# Designing a minibinder for a VOC family protein

The target is a protein of the vicinal oxygen chelate (VOC) family from Pseudomonadota, possibly a single domain of it. Its site consists largely of loops and mixes aromatic side chains with acidic ones. The binder is a 64-residue minibinder.

Target sequence: MAKILGLGGVFFKSKDPENLAKWYQKWLNMEMAFPYGMSFKPEAIPENGYQVWGAFKQETEYFMPGSKDYMFNLMVDDLDAMLEQLKPSGCQIMADTEKSEYGYFGWFIDPDGNKVELWQPPEKPPSE

Starting binder: RSLAERTIALIDEKAAQGSSQLEAYAHLIAPFRIDLAEAGRIDTVRRVYDRLRELGQDVQYPTR

This is the structural model for those sequences.
């Protein structure tokens, strides 16, 4: 029986893909490998990171204040450092962050109005 | 405190913040159910998932 093996990519519309790609390259250190995009090889995933496909109920407010019916989750190696790098960009950075055995989380809104959840996976799997 | 107890405390915190927060957290912790089950920690997974179901999340118990 055939099965899905993982996420192959996410493709979305942008009002200015070139400007958005330059913004992500400058502020999130994402090296674009092709016009307006890049790929992450599986080896880049931290030991305790996962790819997630998840549908939220239509009533969800979790993507606020982003303007889209979706949210990106991007894995980051150092949440605190990334949030500092983002400050001079002028983007909206949510004041709350979360820390637990499941990693560190922070949020910002990109120039297109996409909400982005930054996830620093835990260095140690949740354990006793 | 056990991992189950610490995780349930986080779940209860998210539920108090709202249904969207609980839903997001449930999506986050679901991937770990397979790893924990394979490590022999099925009791932890069951306790956590029982709490999520009590709070209205339609989560699927592990089969491994």
């Amino acid at each position: 029986m055939a099965k899905i093996l993982g996420l192959g990519g996410v493709f979305f519309k942008s009002k200015d893909p070139e400007n958005l790609a330059k913004w992500y390259q400058k502020w999130l250190n994402m090296e674009m490998a092709f016009p307006y995009g890049m790929s992450f090889k599986p080896e880049a995933i931290p030991e305790n990171g996962y790819q997630v496909w998840g549908a939220f109920k239509q009533e969800t407010e979790y993507f606020m204040p982003g303007s889209k019916d979706y949210m990106f989750n991007l894995m980051v190696d150092d949440l605190d450092a990334m949030l500092e790098q983002l400050k001079p960009s002028g983007c909206q950075i949510m004041a709350d962050t979360e820390k637990s055995e499941y990693g560190y989380f922070g949020w910002f809104i990109d120039p297109d109005g996409n909400k982005v959840e930054l996830w620093q996976p835990p260095e140690k799997p949740p354990s006793e | 405190r056990s991992l189950a107890e610490r995780t349930i405390a986080l779940i209860d915190e998210k539920a108090a913040q709202g249904s969207s927060q609980l839903e997001a957290y449930a999506h986050l912790i679901a991937p770990f159910r397979i790893d924990l089950a394979e490590a022999g920690r099925i009791d932890t997974v069951r306790r956590v998932y029982d709490r999520l179901r009590e709070l209205g999340q339609d989560v699927q118990y592990p089969t491994r």

Binder helix 2 initially runs across target Y62, F56, F105, Y102 and Y50. Helix 1 also meets target Y102, along with E98, E101 and the tail from P126 to E128. All structures and binding outcomes here are computational estimates, and none has been measured.

Mutations are always in the binder. Each variant is compared with the template, the best design so far.

## R33M/R41Q

Problem: What happens when arginines give way to methionine in helix 2 and glutamine in a loop?

Solution: The modelled interface improves, and this variant becomes the template. R33 has no stable partner, whereas M33 rests against target Y102. Q41 gives up a salt bridge to target E128 and only grazes it. The new nonpolar contact may outweigh that loss, though neither mutation is tested alone.

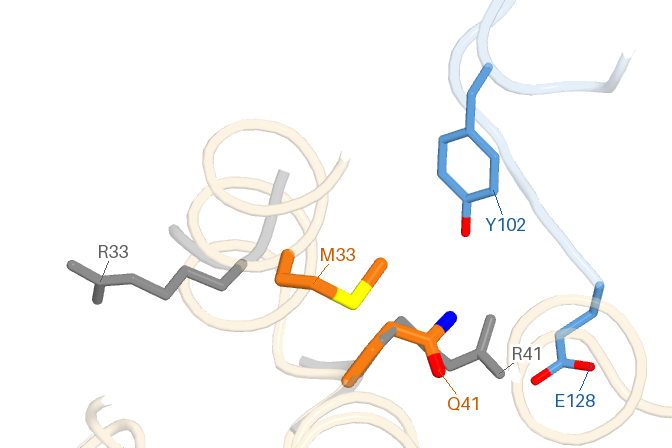
R33M/R41Q beside target Y102 and E128, with old side chains gray, new ones orange and target residues blue. In every panel, a dashed line is a polar contact in that particular model; the discussion ignores those that don't recur across predictions.

## E23V

Problem: Can a short, branched valine replace this glutamate in helix 2?

Solution: The mutation is predicted to be strongly deleterious. E23 lies against target F56 and K57 and hydrogen-bonds to the K57 backbone; with V23, no reliable binding pose emerges. Valine's side chain cannot form that bond and suits helices less well, either of which could matter.

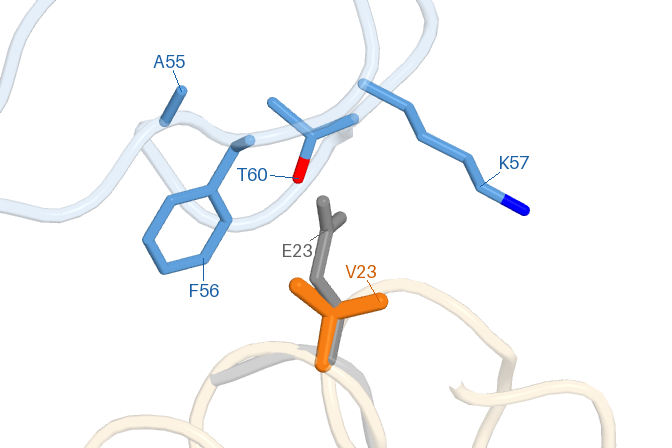
E23V laid onto the template's pose, near target F56 and K57.

## E23W/A24V/H27S/M33K

Problem: How does helix 2 take larger residues at 23 and 24, a smaller one at 27 and a charge at 33?

Solution: The modelled interface deteriorates sharply, leaving the binder's placement uncertain. In the template, E23 and H27 bond to the target backbone, A24 sits against target F56 and Y62, and M33 meets target Y102. Lost bonds and crowding are both plausible causes.

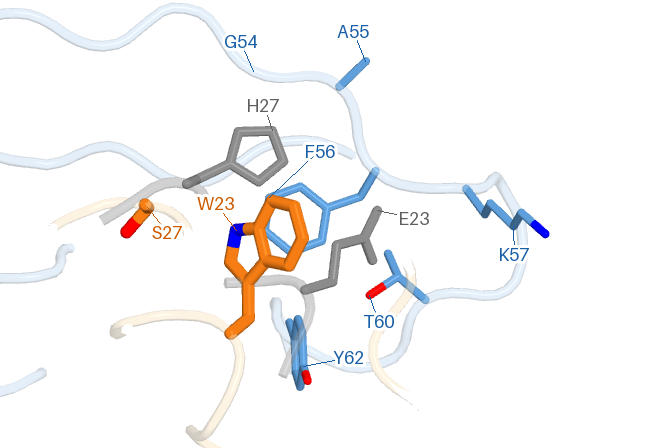
E23W and H27S with target G54, A55, F56 and K57.

## L10K/A24L/I29L/D35E

Problem: What follows from a lysine in helix 1 and reshaped side chains along helix 2?

Solution: The modelled interaction gets much weaker, with no dependable pose. Template L10 and I29 both touch target Y102, and D35 hydrogen-bonds to target Y50. Lysine brings charge to a nonpolar contact, while leucine may not fit where A24 meets target F56 and Y62.

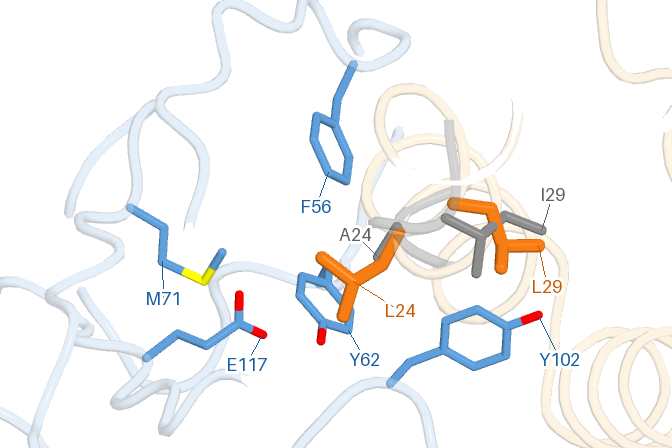
A24L and I29L laid onto the template's pose, near target F56, Y62 and Y102.

## L10F/L28S

Problem: Suppose a helix 1 leucine grows to phenylalanine while a helix 2 leucine shrinks to serine. What results?

Solution: The pair is predicted to be highly deleterious, and the binder cannot be placed with confidence. Template L28 contacts target F105 and W119, rings that serine is probably too small to cover. F10 could also fit poorly where L10 meets target Y102.

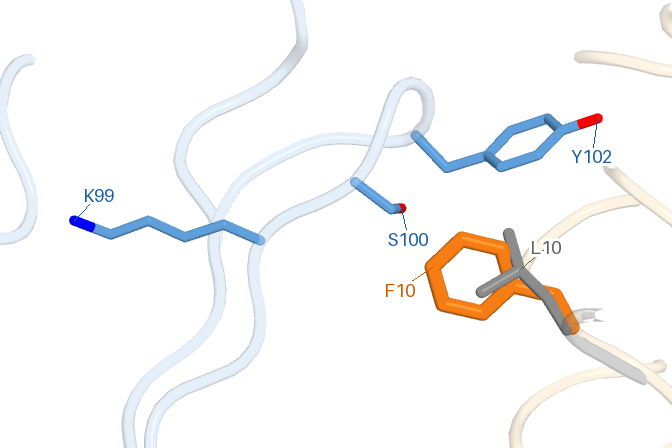
L10F laid onto the template's pose, near target S100 and Y102.

## S20D/E23G/P31N/D35E

Problem: How does helix 2 fare with its acidic groups rearranged, a glycine added and its proline removed?

Solution: The modelled interaction gets weaker. D20 adds a hydrogen bond to the backbone of target Y62, and N31 and E35 stay on target Y50. However, G23 loses the bond to target K57 and scarcely reaches F56, while binder H27 loses its bond to target A55. These losses seem to outweigh the gains, which include binder Y25 reaching target F105.

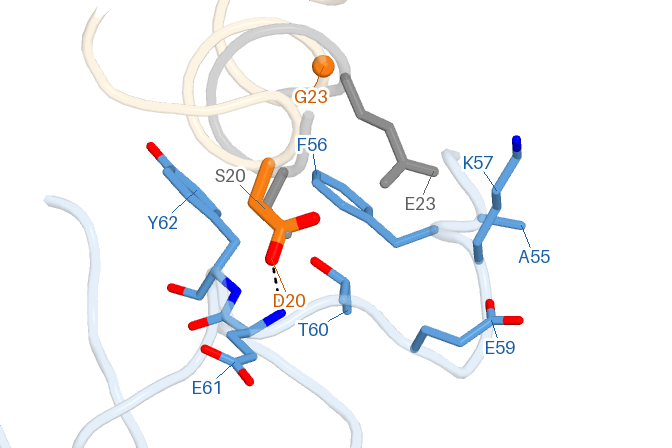
S20D and E23G with target F56, K57, T60, E61 and Y62.

## L3N/P31L/F32N/D35N

Problem: What is the effect of asparagines in both helices, with leucine replacing the proline?

Solution: A large deterioration is predicted, and no convincing pose remains. Template F32 nestles among target Y50, Y102, W119, P122 and P126, while L3 lies along the target's tail. Small, polar asparagine is probably a poor substitute in such places, although the mutations beside target Y50, at 31 and 35, may contribute.

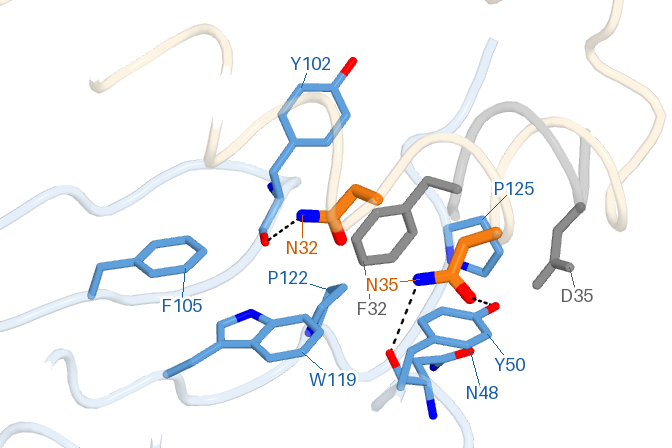
F32N and D35N with target Y50, Y102, W119 and P122.

## L3F/R6E/E23Y/L28Y

Problem: Do added aromatic rings and a charge reversal in helix 1 suit this site?

Solution: The modelled interaction becomes far weaker, with the pose unresolved. Template R6 forms a salt bridge with target E101, which glutamate would be expected to repel. The rings also replace binder residues that meet the target's tail, K57 and F105, so the cause cannot be singled out.

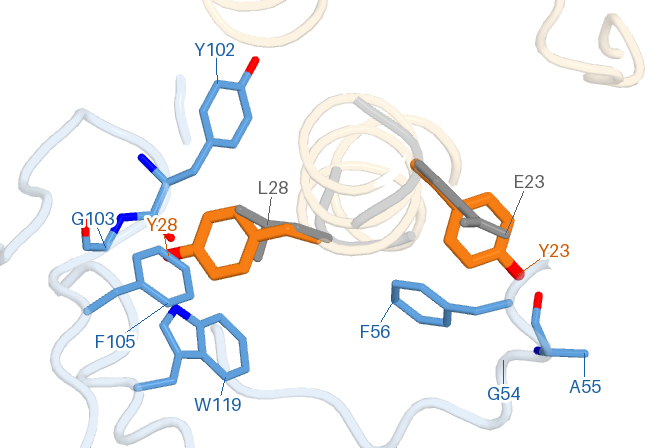
E23Y and L28Y laid onto the template's pose, near target F56, F105 and W119.

## I29R

Problem: What does a long, positive arginine do in place of this helix 2 isoleucine?

Solution: It is predicted to be deleterious. R29 keeps the contact with target Y102, reaches F105 and forms a salt bridge with E98, while binder D35 loses its packing against target Y50. The contacts do not readily explain the result; the cost of partly burying a charge is one possibility.

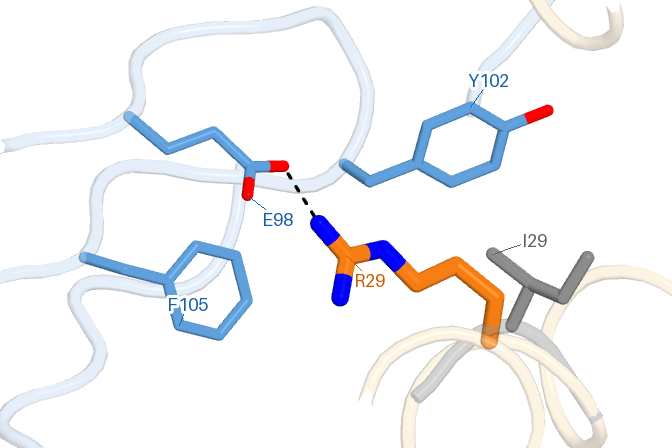
I29R with target E98, Y102 and F105.

## L28H

Problem: How does histidine compare with leucine in the middle of helix 2?

Solution: The modelled interaction gets stronger, and L28H joins the template. Leucine touches target F105 and W119; histidine keeps F105, gives up W119 and hydrogen-bonds to target E117. Its ring apparently suits a spot where aromatic and acidic groups meet, offering both a flat surface and a hydrogen-bond donor.

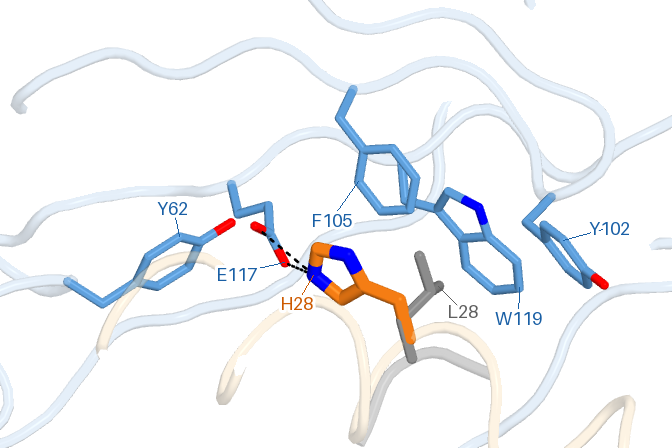
L28H with target F105, E117 and W119.

## H27F

Problem: What if the neighbouring histidine in helix 2 becomes phenylalanine?

Solution: The mutation is predicted to be neutral, so the template keeps H27. Both rings lie against target G54 and F56, but phenylalanine trades the hydrogen bond to the target A55 backbone for packing against that residue. The effects appear to cancel.

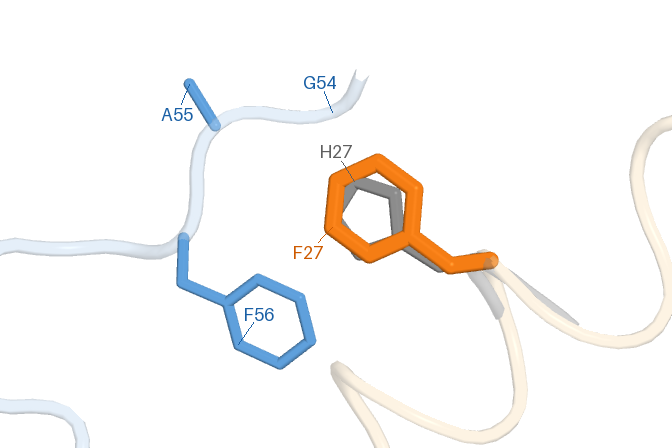
H27F with target G54, A55 and F56.

## I29L/P31N

Problem: What comes of swapping isoleucine for its isomer and proline for asparagine in helix 2?

Solution: The modelled interface deteriorates greatly. L29 still touches target Y102, and N31 stays against target Y50, even adding a hydrogen bond through its own backbone. These contacts do not explain the drop. Proline often bends a helix, so altered helix shape is one guess.

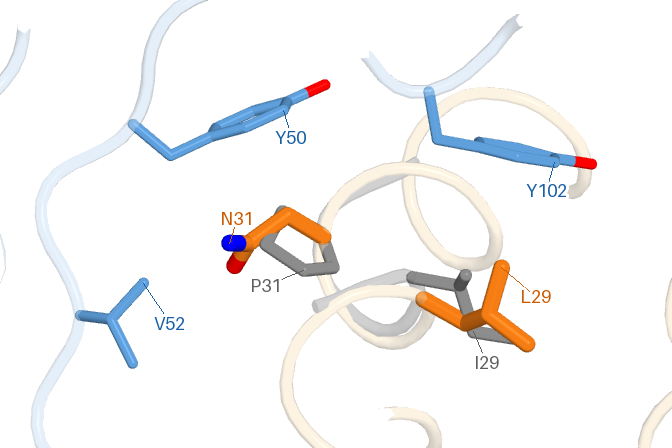
I29L/P31N with target Y50, V52 and Y102.

## L3Y/Q21E/M33L/E38A

Problem: How does a tyrosine early in helix 1 combine with glutamate, leucine and alanine in helix 2?

Solution: The combination is predicted to be deleterious. Y3 keeps the tail contacts and adds a hydrogen bond to target Y102, but L33 loses methionine's contact with that ring. E21, still against target Y62, brings a negative charge near target E98, which may repel it. Position 38 has no lasting contact in either form.

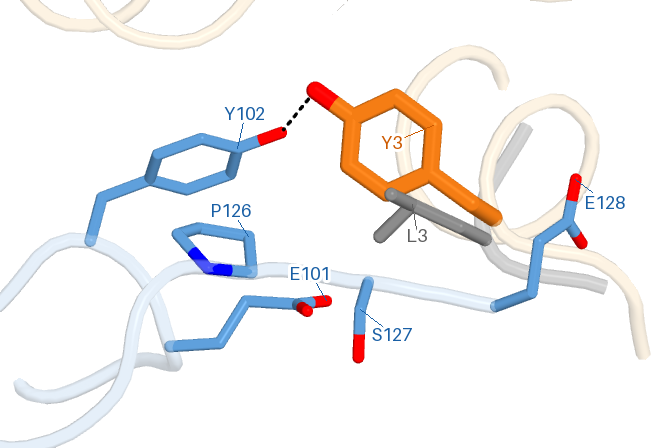
L3Y with target Y102, P126, S127 and E128.

## L3Q/E23D

Problem: Does the interface accept a polar residue in helix 1 and a shorter acid in helix 2?

Solution: The modelled interaction gets much weaker. Q3 stays along the tail and adds a hydrogen bond to the backbone of target P126. D23, however, only brushes target F56 and K57 and loses the backbone bond. This suggests that reach matters at 23 beyond charge, though Q3 may share responsibility.

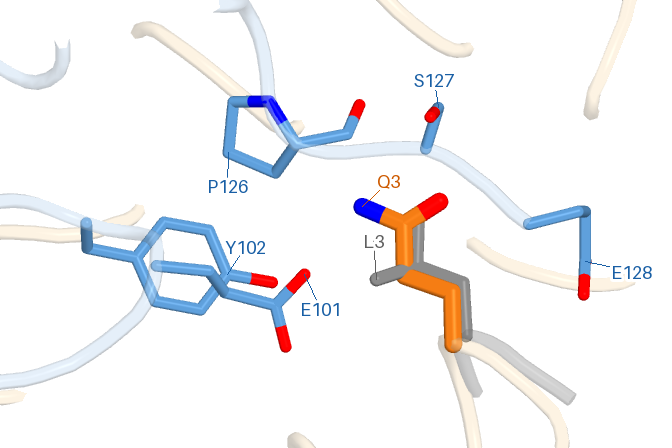
L3Q with target P126, S127 and E128.

## K14Y/S20Y

Problem: What do tyrosines do late in helix 1 and early in helix 2?

Solution: They are predicted to be strongly deleterious, yielding no trustworthy pose. Template K14 forms a salt bridge with target E98, and S20 tucks against target E61 and Y62, bonding to the E61 backbone. Tyrosine lacks the charge of the first and may be too bulky for the second.

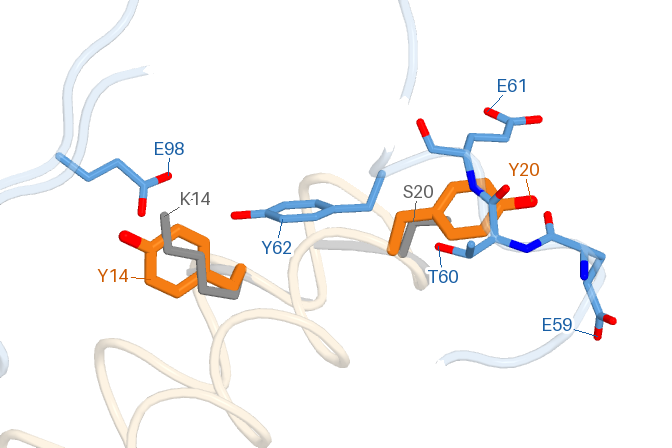
K14Y/S20Y laid onto the template's pose, near target E61, Y62 and E98.

## L3F/D35I

Problem: How does the binder respond to phenylalanine in helix 1 and a nonpolar isoleucine in helix 2?

Solution: The modelled interface deteriorates. F3 retains the tail contacts, and both it and binder Y25 gain packing against target Y102. I35 still touches target Y50 but cannot make aspartate's hydrogen bond, a loss that the extra packing may fail to repay.

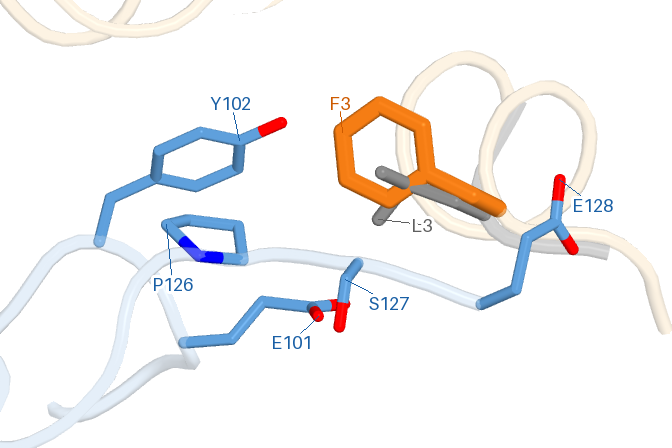
L3F with target Y102, P126, S127 and E128.

## S19P/Y25L/H27F/D35N

Problem: What happens when helix 2 takes an early proline, then leucine, phenylalanine and asparagine?

Solution: The set is predicted to be beneficial and becomes the template. N35 preserves the hydrogen bond to target Y50 without aspartate's charge, and F27 again exchanges a backbone bond for packing at target A55. Position 19 remains without a stable partner, and L25 drops a faint contact with target Y102. Since H27F alone is predicted to be neutral, the gain probably involves the other mutations, but the contacts do not show which.

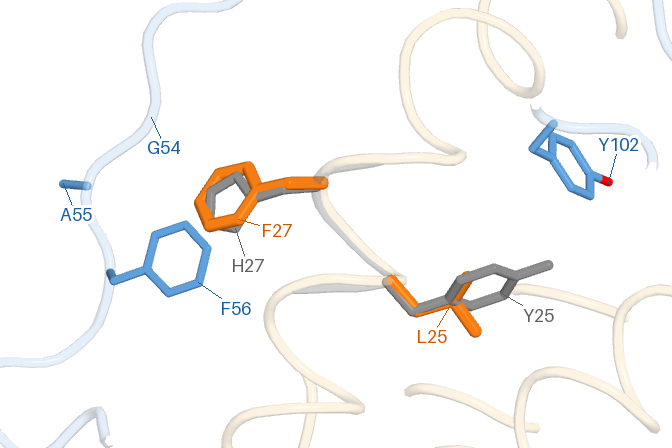
Y25L and H27F with target G54, A55, F56 and Y102.

## L3Y/L10E

Problem: Can tyrosine and glutamate stand in for these helix 1 leucines?

Solution: The modelled interaction gets weaker. Y3 again hydrogen-bonds to target Y102, but packing against that ring is lost at binder positions 10 and 33. E10 bonds to target S100 while sitting close to the negative E98. Repulsion and reduced cover of the ring are likely costs.

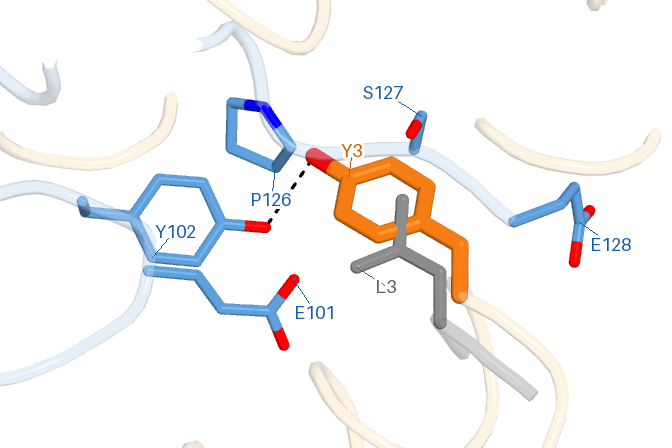
L3Y near target E101, Y102 and P126.

## What this target wants from a binder

The best design carries S19P/Y25L/H27F/L28H/R33M/D35N/R41Q. Its modelled interaction is far stronger than the starting design's, and its interface is predicted with confidence.

Final binder: RSLAERTIALIDEKAAQGPSQLEALAFHIAPFMINLAEAGQIDTVRRVYDRLRELGQDVQYPTR

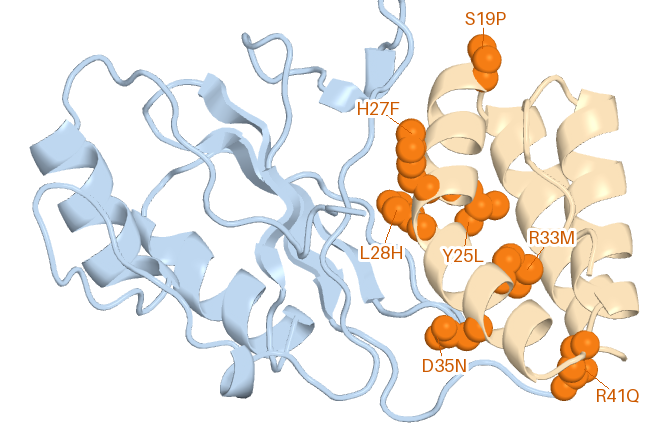
The final complex, with the target pale blue, the binder pale orange and side chains that differ from the start as orange spheres.

The predictions favor nonpolar cover around target Y102, supplied by binder L10, I29, F32 and M33, with F32 also reaching target Y50 and W119. They favor keeping L3 along the target's tail, P31 against target Y50, and small S20 and A24 beside target Y62. Position 27 accepts histidine or phenylalanine. Many of these preferences rest on combined mutations and remain tentative.

Among polar residues, single mutations support glutamate at 23, which reaches the target K57 backbone, and histidine at 28, which bonds to target E117. The favored designs also keep positive R6 and K14 opposite target E101 and E98, and aspartate or asparagine at 35 for target Y50.

The predictions disfavor variants that shorten residue 23, put small polar side chains at 28 or 32, add much bulk at 20 or 24, or place acids near target E98 and E101. Even a new salt bridge is no guarantee, as I29R shows: they favor adding a polar bond where the side chain also fits its surroundings.